A tryptophan in a loop of the Fe2OG dioxygenase domain-containing protein from Synechococcus phage ACG-2014b offers its broad indole ring to a binding partner. This protein is the target, and the binder is a 69-residue minibinder. All structures and outcomes here are computed, so each change in binding is a prediction rather than a measurement.

Target sequence: MILWYGNFKLDDDTVLPLVDKLKSITSTRDKLNKLRSSYYLTNAQRPERILDSFYEEIIKGATIDLGVHHRSQYKIPYWMQVYTTDMKSHHGYHDHFDADTQLSWVHFVRPTKEKRFCFVDSNGNKTFPNQQNEGDFILFPSWAPHEVEVNTSDDERIIIAGNIMFSALDLIAPNSDVLLKTSRRHNVEEIKNGQTIHLWVTTDYEGL

Starting binder: MRRRVTINVLYGDTRLVFLLQYNERDEAERLRVTVRAGGREYKYRYDGITEEKAYLIIRLAIYYYVYLQ

Predicted complex (target, then binder):
Amino acid sequence: MILWYGNFKLDDDTVLPLVDKLKSITSTRDKLNKLRSSYYLTNAQRPERILDSFYEEIIKGATIDLGVHHRSQYKIPYWMQVYTTDMKSHHGYHDHFDADTQLSWVHFVRPTKEKRFCFVDSNGNKTFPNQQNEGDFILFPSWAPHEVEVNTSDDERIIIAGNIMFSALDLIAPNSDVLLKTSRRHNVEEIKNGQTIHLWVTTDYEGL
Amino acid sequence: MRRRVTINVLYGDTRLVFLLQYNERDEAERLRVTVRAGGREYKYRYDGITEEKAYLIIRLAIYYYVYLQ
């Protein structure tokens, strides 16, 4: 499920004041889960916003590598989460189901030794990416179900998570009848690597 | 009467199915996505979606699962 990854470390002089500020302005989301999150804060309240230029540069590089044309327009909302050591935290961001969100990402600012982030398929099978070390940044489709397993470590787990929300998306993709003719009522075939890509569209009606 | 549009894509072992559902006023309201790739299956639902946003998701999914693999 990972479309793009890199490693971008933040030093303690940057991270620790952000964690302290986040803890000072948030409460836990429930009595037994001591997760501190800026997700529900306004953008002006989020202490991590000092990292705007840092993430803008990362996302610019990622979109270029993915073949996103420079005329595309997008926003990159993001938030910080701190998982404390004495809680059963299960935070299932199974997806970012929002019609405006096409890509999601996680930056493992201070991960635990154990791999806690996983992708989950329709049968419940979990895949734990290897790219969960300190500073690892992973980009994946917003429709990819994922979850974070319980933090049983002696250390706090710190992530920053975000989305890429395209208002105008233009891909430097192969000129392809399949990509161009995804609208209704098309039957299209195209050869790629000696195999046929077949697209077909049907329309039906319900509720009579 | 509510229209439903099904878009199917097949490439090797990869199959994508997009079900775009419309309300009684013929406005798009839901997109369901099924992806079978790499021996795994993923299902997604987008409620309250516009037709234009649904087709952006469809194009990105086809690009990722068919052209980037």

The tryptophan is target Trp143, against which the binder's fourth strand and helix both rest. The binder's first strand pairs with the target strand running from His198 to Glu206. Mutations always refer to the binder, and each mutant is compared with the current lead, initially the starting design.

Tyr63Ile+Tyr67Phe ranks lower. In the helix, Tyr63 packs against target Leu179, while Tyr67 lies on target Ser176 and Ile197 and hydrogen-bonds to Ser176 and Glu190. The mutations remove a ring and both hydroxyls, but no reliable pose emerges to show which loss matters.

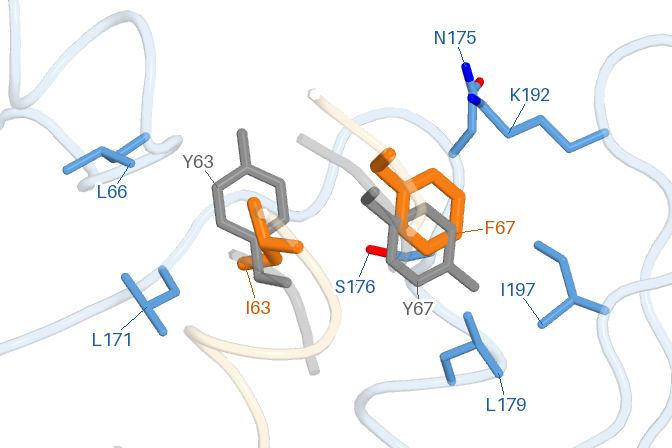
Tyr63Ile+Tyr67Phe near target Ser176, Leu179 and Ile197, with old side chains gray, new ones orange and target residues blue. Dashes in these pictures mark polar contacts in a single prediction; the discussion ignores those that don't recur across predictions.

Val5Phe+Arg59Ile ranks far lower. Val5, in the first strand, and Arg59, in the helix, only graze the target, at Val201 to Thr203 and at Leu179 respectively. These faint contacts do not explain the drop, and the mutant's placement is uncertain.

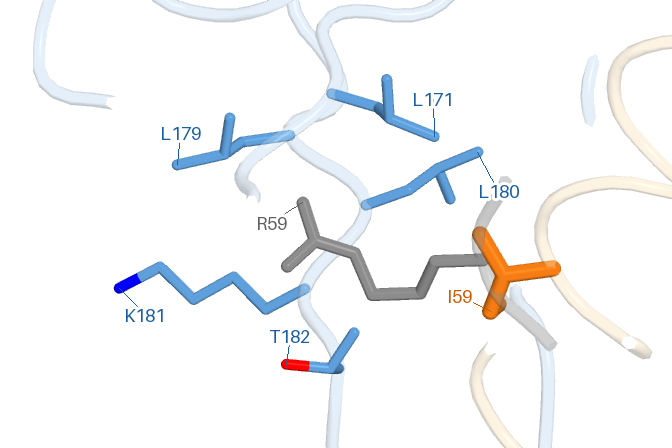
Arg59Ile beside target Leu179, Leu180 and Thr182.

For Glu51Gln+Tyr67His, predicted affinity is lower. The helix residue Glu51 has no lasting target contact. Histidine at 67 is shorter than tyrosine and may not reproduce its bonds to target Ser176 and Glu190, although the complex is too poorly defined to tell.

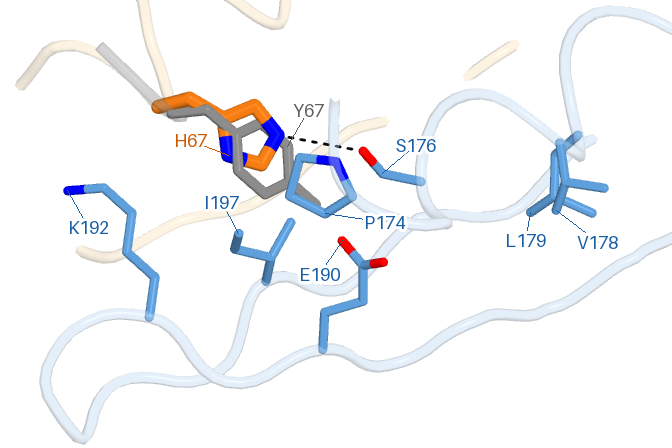
Tyr67His with target Ser176, Glu190 and Ile197.

Leu10Ile+Glu41Ile ranks about level with the current lead and is not kept. Ile10 preserves the backbone bond to target His198 but gives up leucine's packing on Trp200. In the fourth strand, Ile41 loses the backbone bonds to target Ser122 and merely brushes it. Together these losses appear tolerable.

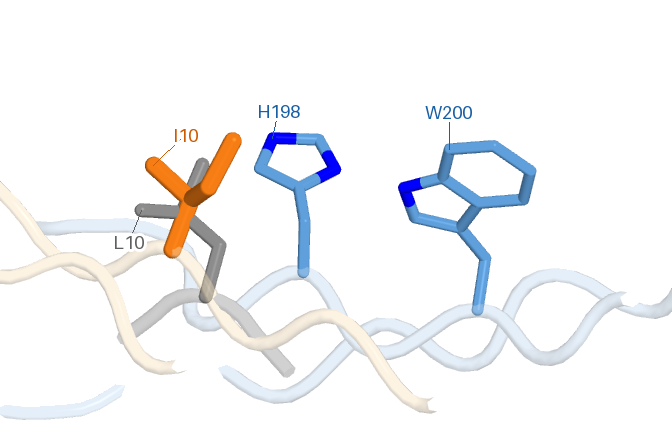
Leu10Ile next to target His198 and Trp200.

Predicted affinity is much lower with Lys53Trp+Tyr64Ile, which has no dependable pose. Both sites are helical: Lys53 forms a salt bridge with target Asp100 and bonds to the backbone of Phe166, and Tyr64 packs on target Leu3. A bulky indole may suit the polar site poorly, or isoleucine may fail to replace the ring.

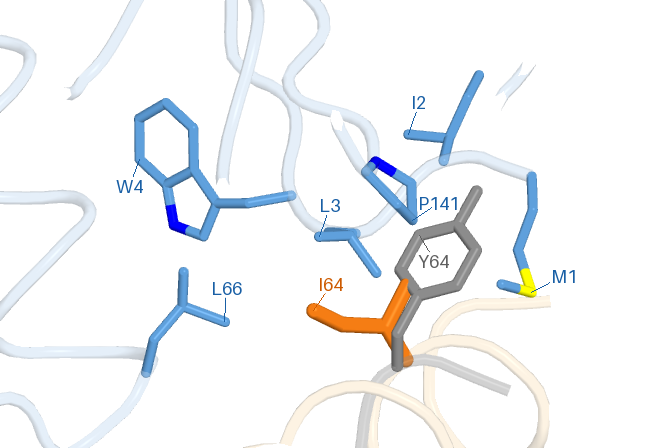
Tyr64Ile near target Met1, Leu3 and Leu66.

Lys53Arg+Ala61Lys also ranks lower. Arginine retains the charge that pairs with target Asp100, whereas lysine puts a long, charged chain where the helix's small Ala61 meets target Trp143. Crowding is plausible, but the mutant cannot be placed with confidence.

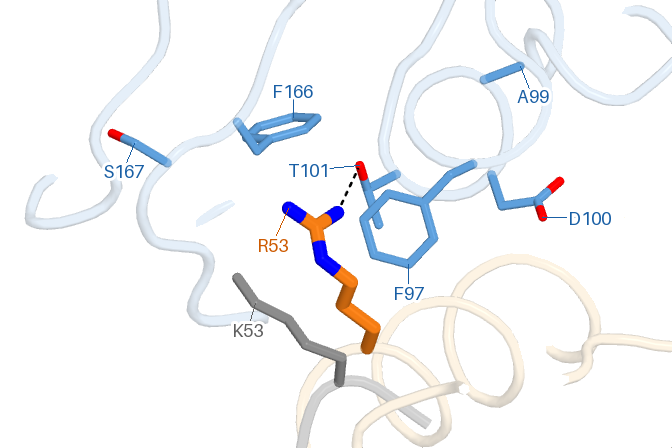
Lys53Arg with target Asp100 and Phe166.

Ile7Leu+Ile58Thr ranks much lower and leaves the binding geometry unresolved. Ile7 packs on target Leu199 and Val201, while Ile58 in the helix makes no consistent target contact. Leucine favors strands less than isoleucine does, and the polar threonine could weaken the binder's own packing.

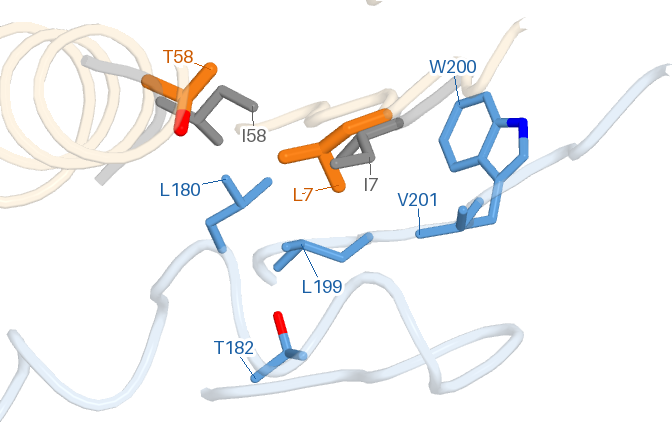
Ile7Leu+Ile58Thr near target Leu180, Leu199 and Val201.

With Asn8Asp+Tyr46Phe, predicted affinity is essentially unchanged, and the current lead stays. Asp8 keeps the backbone bond and packing with target Trp200. Phe46, in the fourth strand, still rests on target Phe97 and Trp143, suggesting that the ring is sufficient in this background.

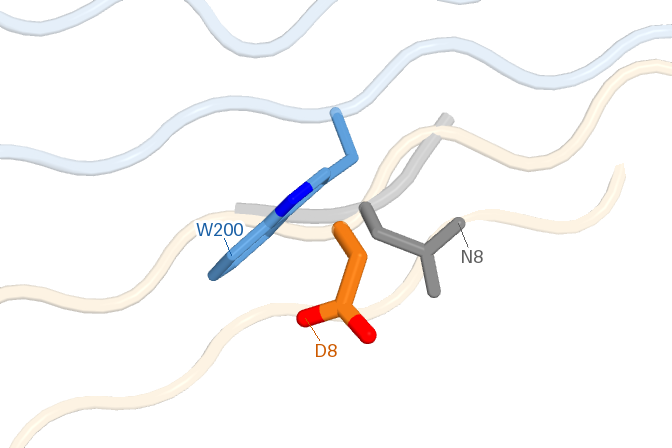
Asn8Asp against target Trp200.

Leu10Met+Ile62Val ranks lower. Met10 retains leucine's contacts with target His198 and Trp200. In the helix, the shorter Val62 loses isoleucine's hold on target Leu179, and binder Tyr67 no longer packs on target Ser176. Looser packing here may contribute, though neither mutation is isolated.

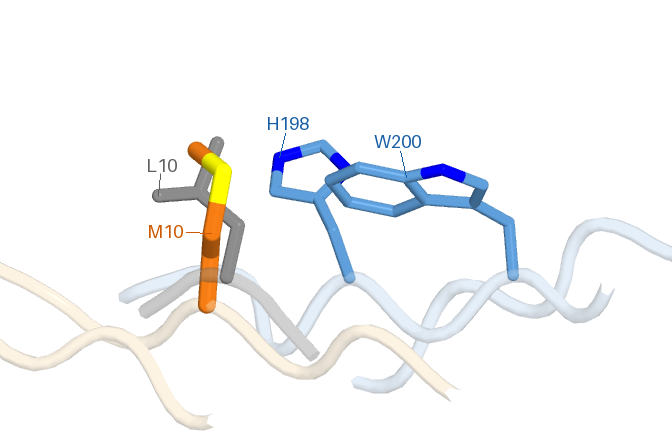
Leu10Met beside target His198 and Trp200.

For Gly12Phe+Tyr64Ser, predicted affinity is far lower, with no trustworthy pose. Gly12 sits in a loop just touching target Gln195, where a ring may strain the turn. Serine removes the ring that covers target Leu3. Both replacements of Tyr64 thus accompany large drops, each alongside another mutation.

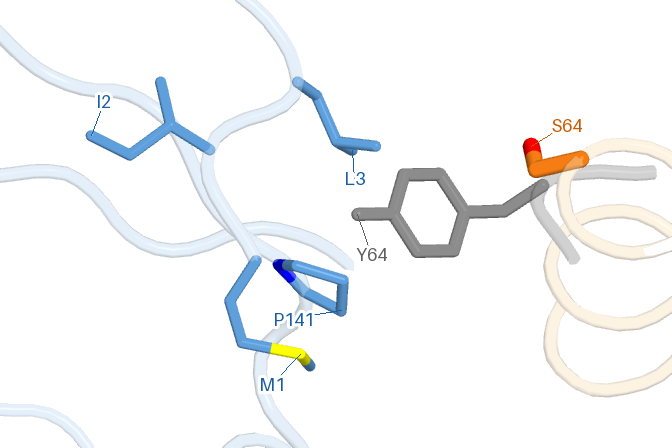
Tyr64Ser, laid onto the earlier design's pose, near target Met1 and Leu3.

Tyr42Phe+Val66Ile ranks far lower. Tyr42, in the fourth strand, packs on target Met1 and Asp121, and the helical Val66 on target Ile197. Removing a hydroxyl and adding a carbon are modest changes, and with the pose uncertain, the contacts leave this result unexplained.

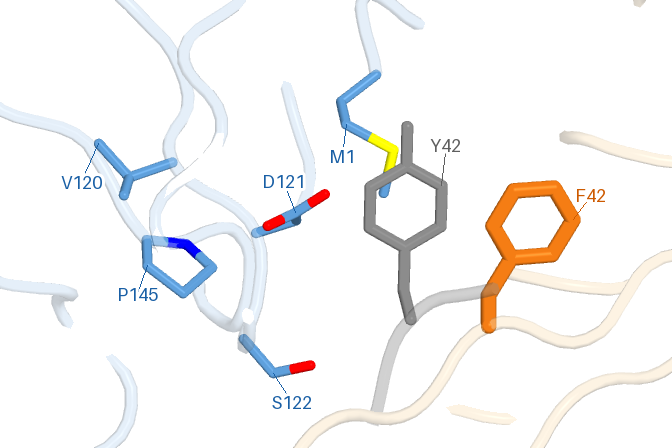
Tyr42Phe among target Met1, Asp121 and Pro145.

Leu10Arg+Lys53Asn ranks far higher and becomes the current lead. Arg10 keeps the backbone bond to target His198 and packs on Trp200, a pairing that can suit a flat, positive guanidinium group. Asn53 trades lysine's salt bridge and its bond to target Phe166 for a hydrogen bond to Asp100, so positive charge appears unnecessary there. Elsewhere, binder Val33 gains contact with target Trp143 and Tyr42 with Pro145, while Tyr46 leaves target Phe97. The credit belongs to the two mutations jointly.

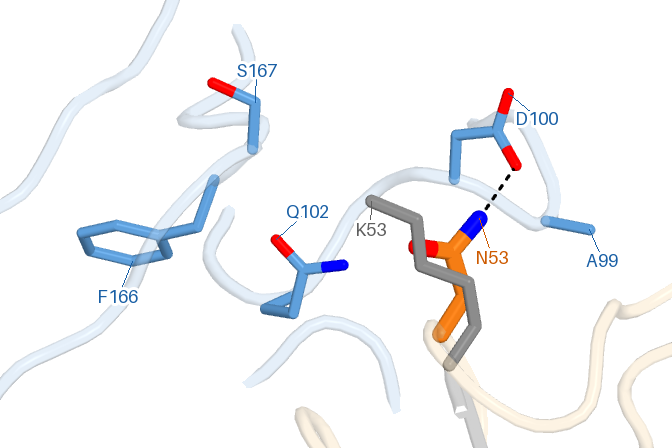
Lys53Asn with target Ala99, Asp100 and Phe166.

On this new background, Arg2Tyr+Thr6Leu has much lower predicted affinity. Both first-strand positions keep their backbone bonds, to target Glu206 and Thr202 respectively, but binder Arg4 stops packing on target Asp204. Removing a positive charge near these acidic residues may be costly, as may losing the strand-favoring threonine.

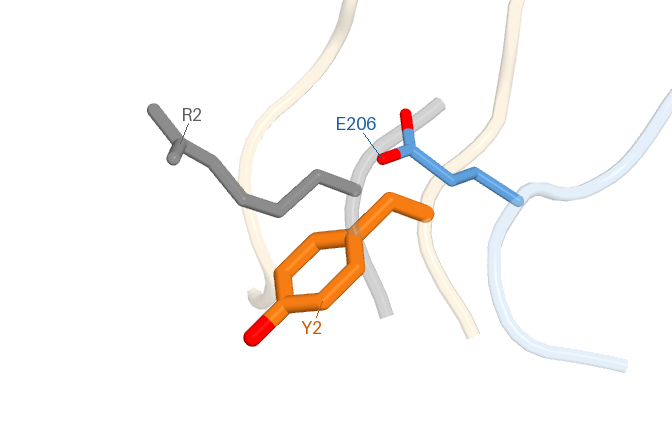
Arg2Tyr beside target Glu206.

Val5Ser+Tyr46Met ranks lower. Ser5, like valine, hardly reaches the target. In the current lead, Tyr46 packs on and hydrogen-bonds to both target Ser142 and Trp143, the latter through its backbone, whereas Met46 retains only the packing on Trp143. Binder Val33 also loses that tryptophan. Weaker coverage of this loop is a possible cause.

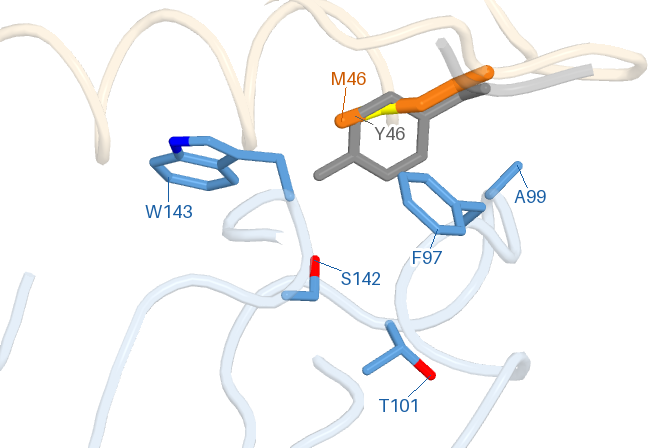
Tyr46Met near target Ser142 and Trp143.

Predicted affinity is far lower for Glu41Asp+Arg59Ala, whose placement is unreliable. Glu41 now bonds to target Ser122 through both backbone and side chain, and aspartate may fall short. Arg59 now forms a salt bridge with target Asp177, bonds to the backbone of Leu169 and packs on Leu169 and Leu180. Alanine offers neither that reach nor that charge.

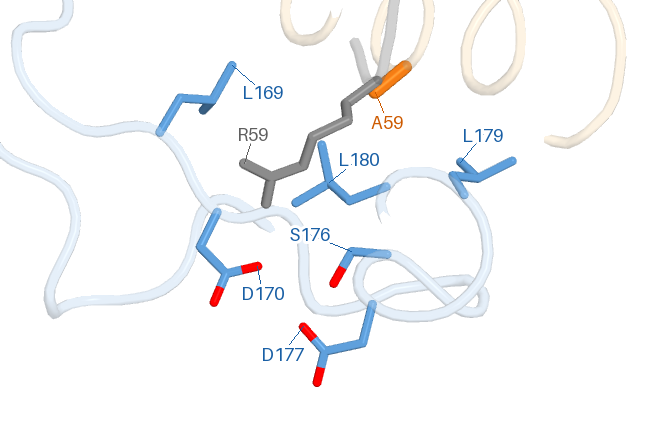
Arg59Ala with target Leu169, Asp177 and Leu180.

Ile62Val+Tyr67Ile ranks higher and is carried forward as the current lead. Val62 gives up packing on target Leu180, Ile67 gives up the hydrogen bond to target Glu190, and both touch the target only lightly. The gains lie elsewhere: binder Val35 meets target Trp143, Leu60 meets Leu171 and Tyr63 meets Ile172, although Arg59 loses its salt bridge. Smaller side chains may let the helix settle differently. Since Val62 earlier appears in a lower-ranked mutant, any benefit from it seems to depend on context.

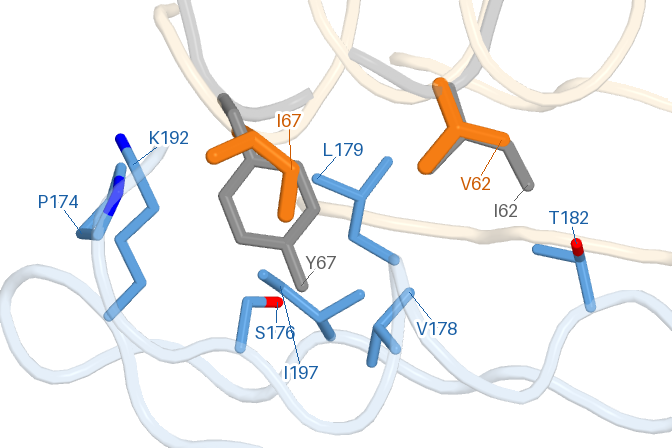
Ile62Val+Tyr67Ile near target Ser176, Leu179 and Ile197.

Tyr44Phe+Ile49Leu ranks much lower. Tyr44, in the fourth strand, packs on target Trp143, and the loop residue Ile49 on target Ala99. Both replacements could in principle pack similarly, but no credible pose results, and the known contacts do not account for the decline.

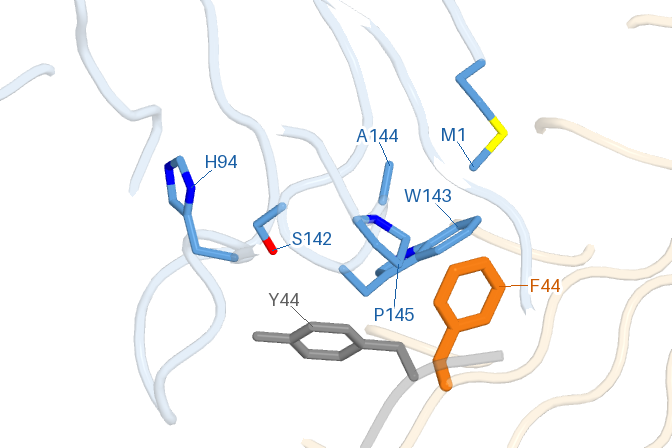
Tyr44Phe with target Trp143 and Pro145.

The best design overall therefore carries Leu10Arg+Lys53Asn+Ile62Val+Tyr67Ile. It ranks far higher than the start, and its interface is predicted with confidence.

Final binder: MRRRVTINVRYGDTRLVFLLQYNERDEAERLRVTVRAGGREYKYRYDGITEENAYLIIRLAVYYYVILQ

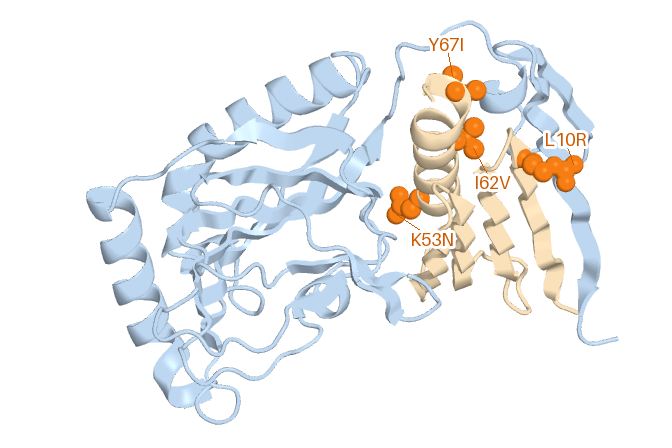
The final complex, with the target pale blue, the binder pale orange and side chains that differ from the start shown as orange spheres.

Against this target, the predictions favor a binder strand whose even positions from 2 to 10 pair with the backbone from target Glu206 to His198. Along it, binder Arg4 complements target Asp204 and Glu206, the branched Ile7 and Val9 cover target Val201 and Leu199, and Arg10 lies on target Trp200. Target Trp143 is best surrounded by nonpolar and aromatic side chains, here binder Val33, Val35, Tyr44, Tyr46 and Tyr65, with Glu41 bonding to target Ser122 nearby.

In the binder's helix, the favored pattern is a small polar residue at 53 facing target Asp100, arginine at 59 reaching the backbone of target Leu169, leucines at 56 and 60 on target Phe166 and Leu169, tyrosines at 63 and 64 on target Leu171 and Leu3, and compact aliphatic residues at 62 and 67. Because every mutant pairs two mutations, the warnings are provisional. The predictions weigh against bulk at binder positions 53 and 61, removal of the rings at 46 and 64 or the arginines at 2 and 59, and even conservative substitutions at 7, 42, 44, 49 and 66.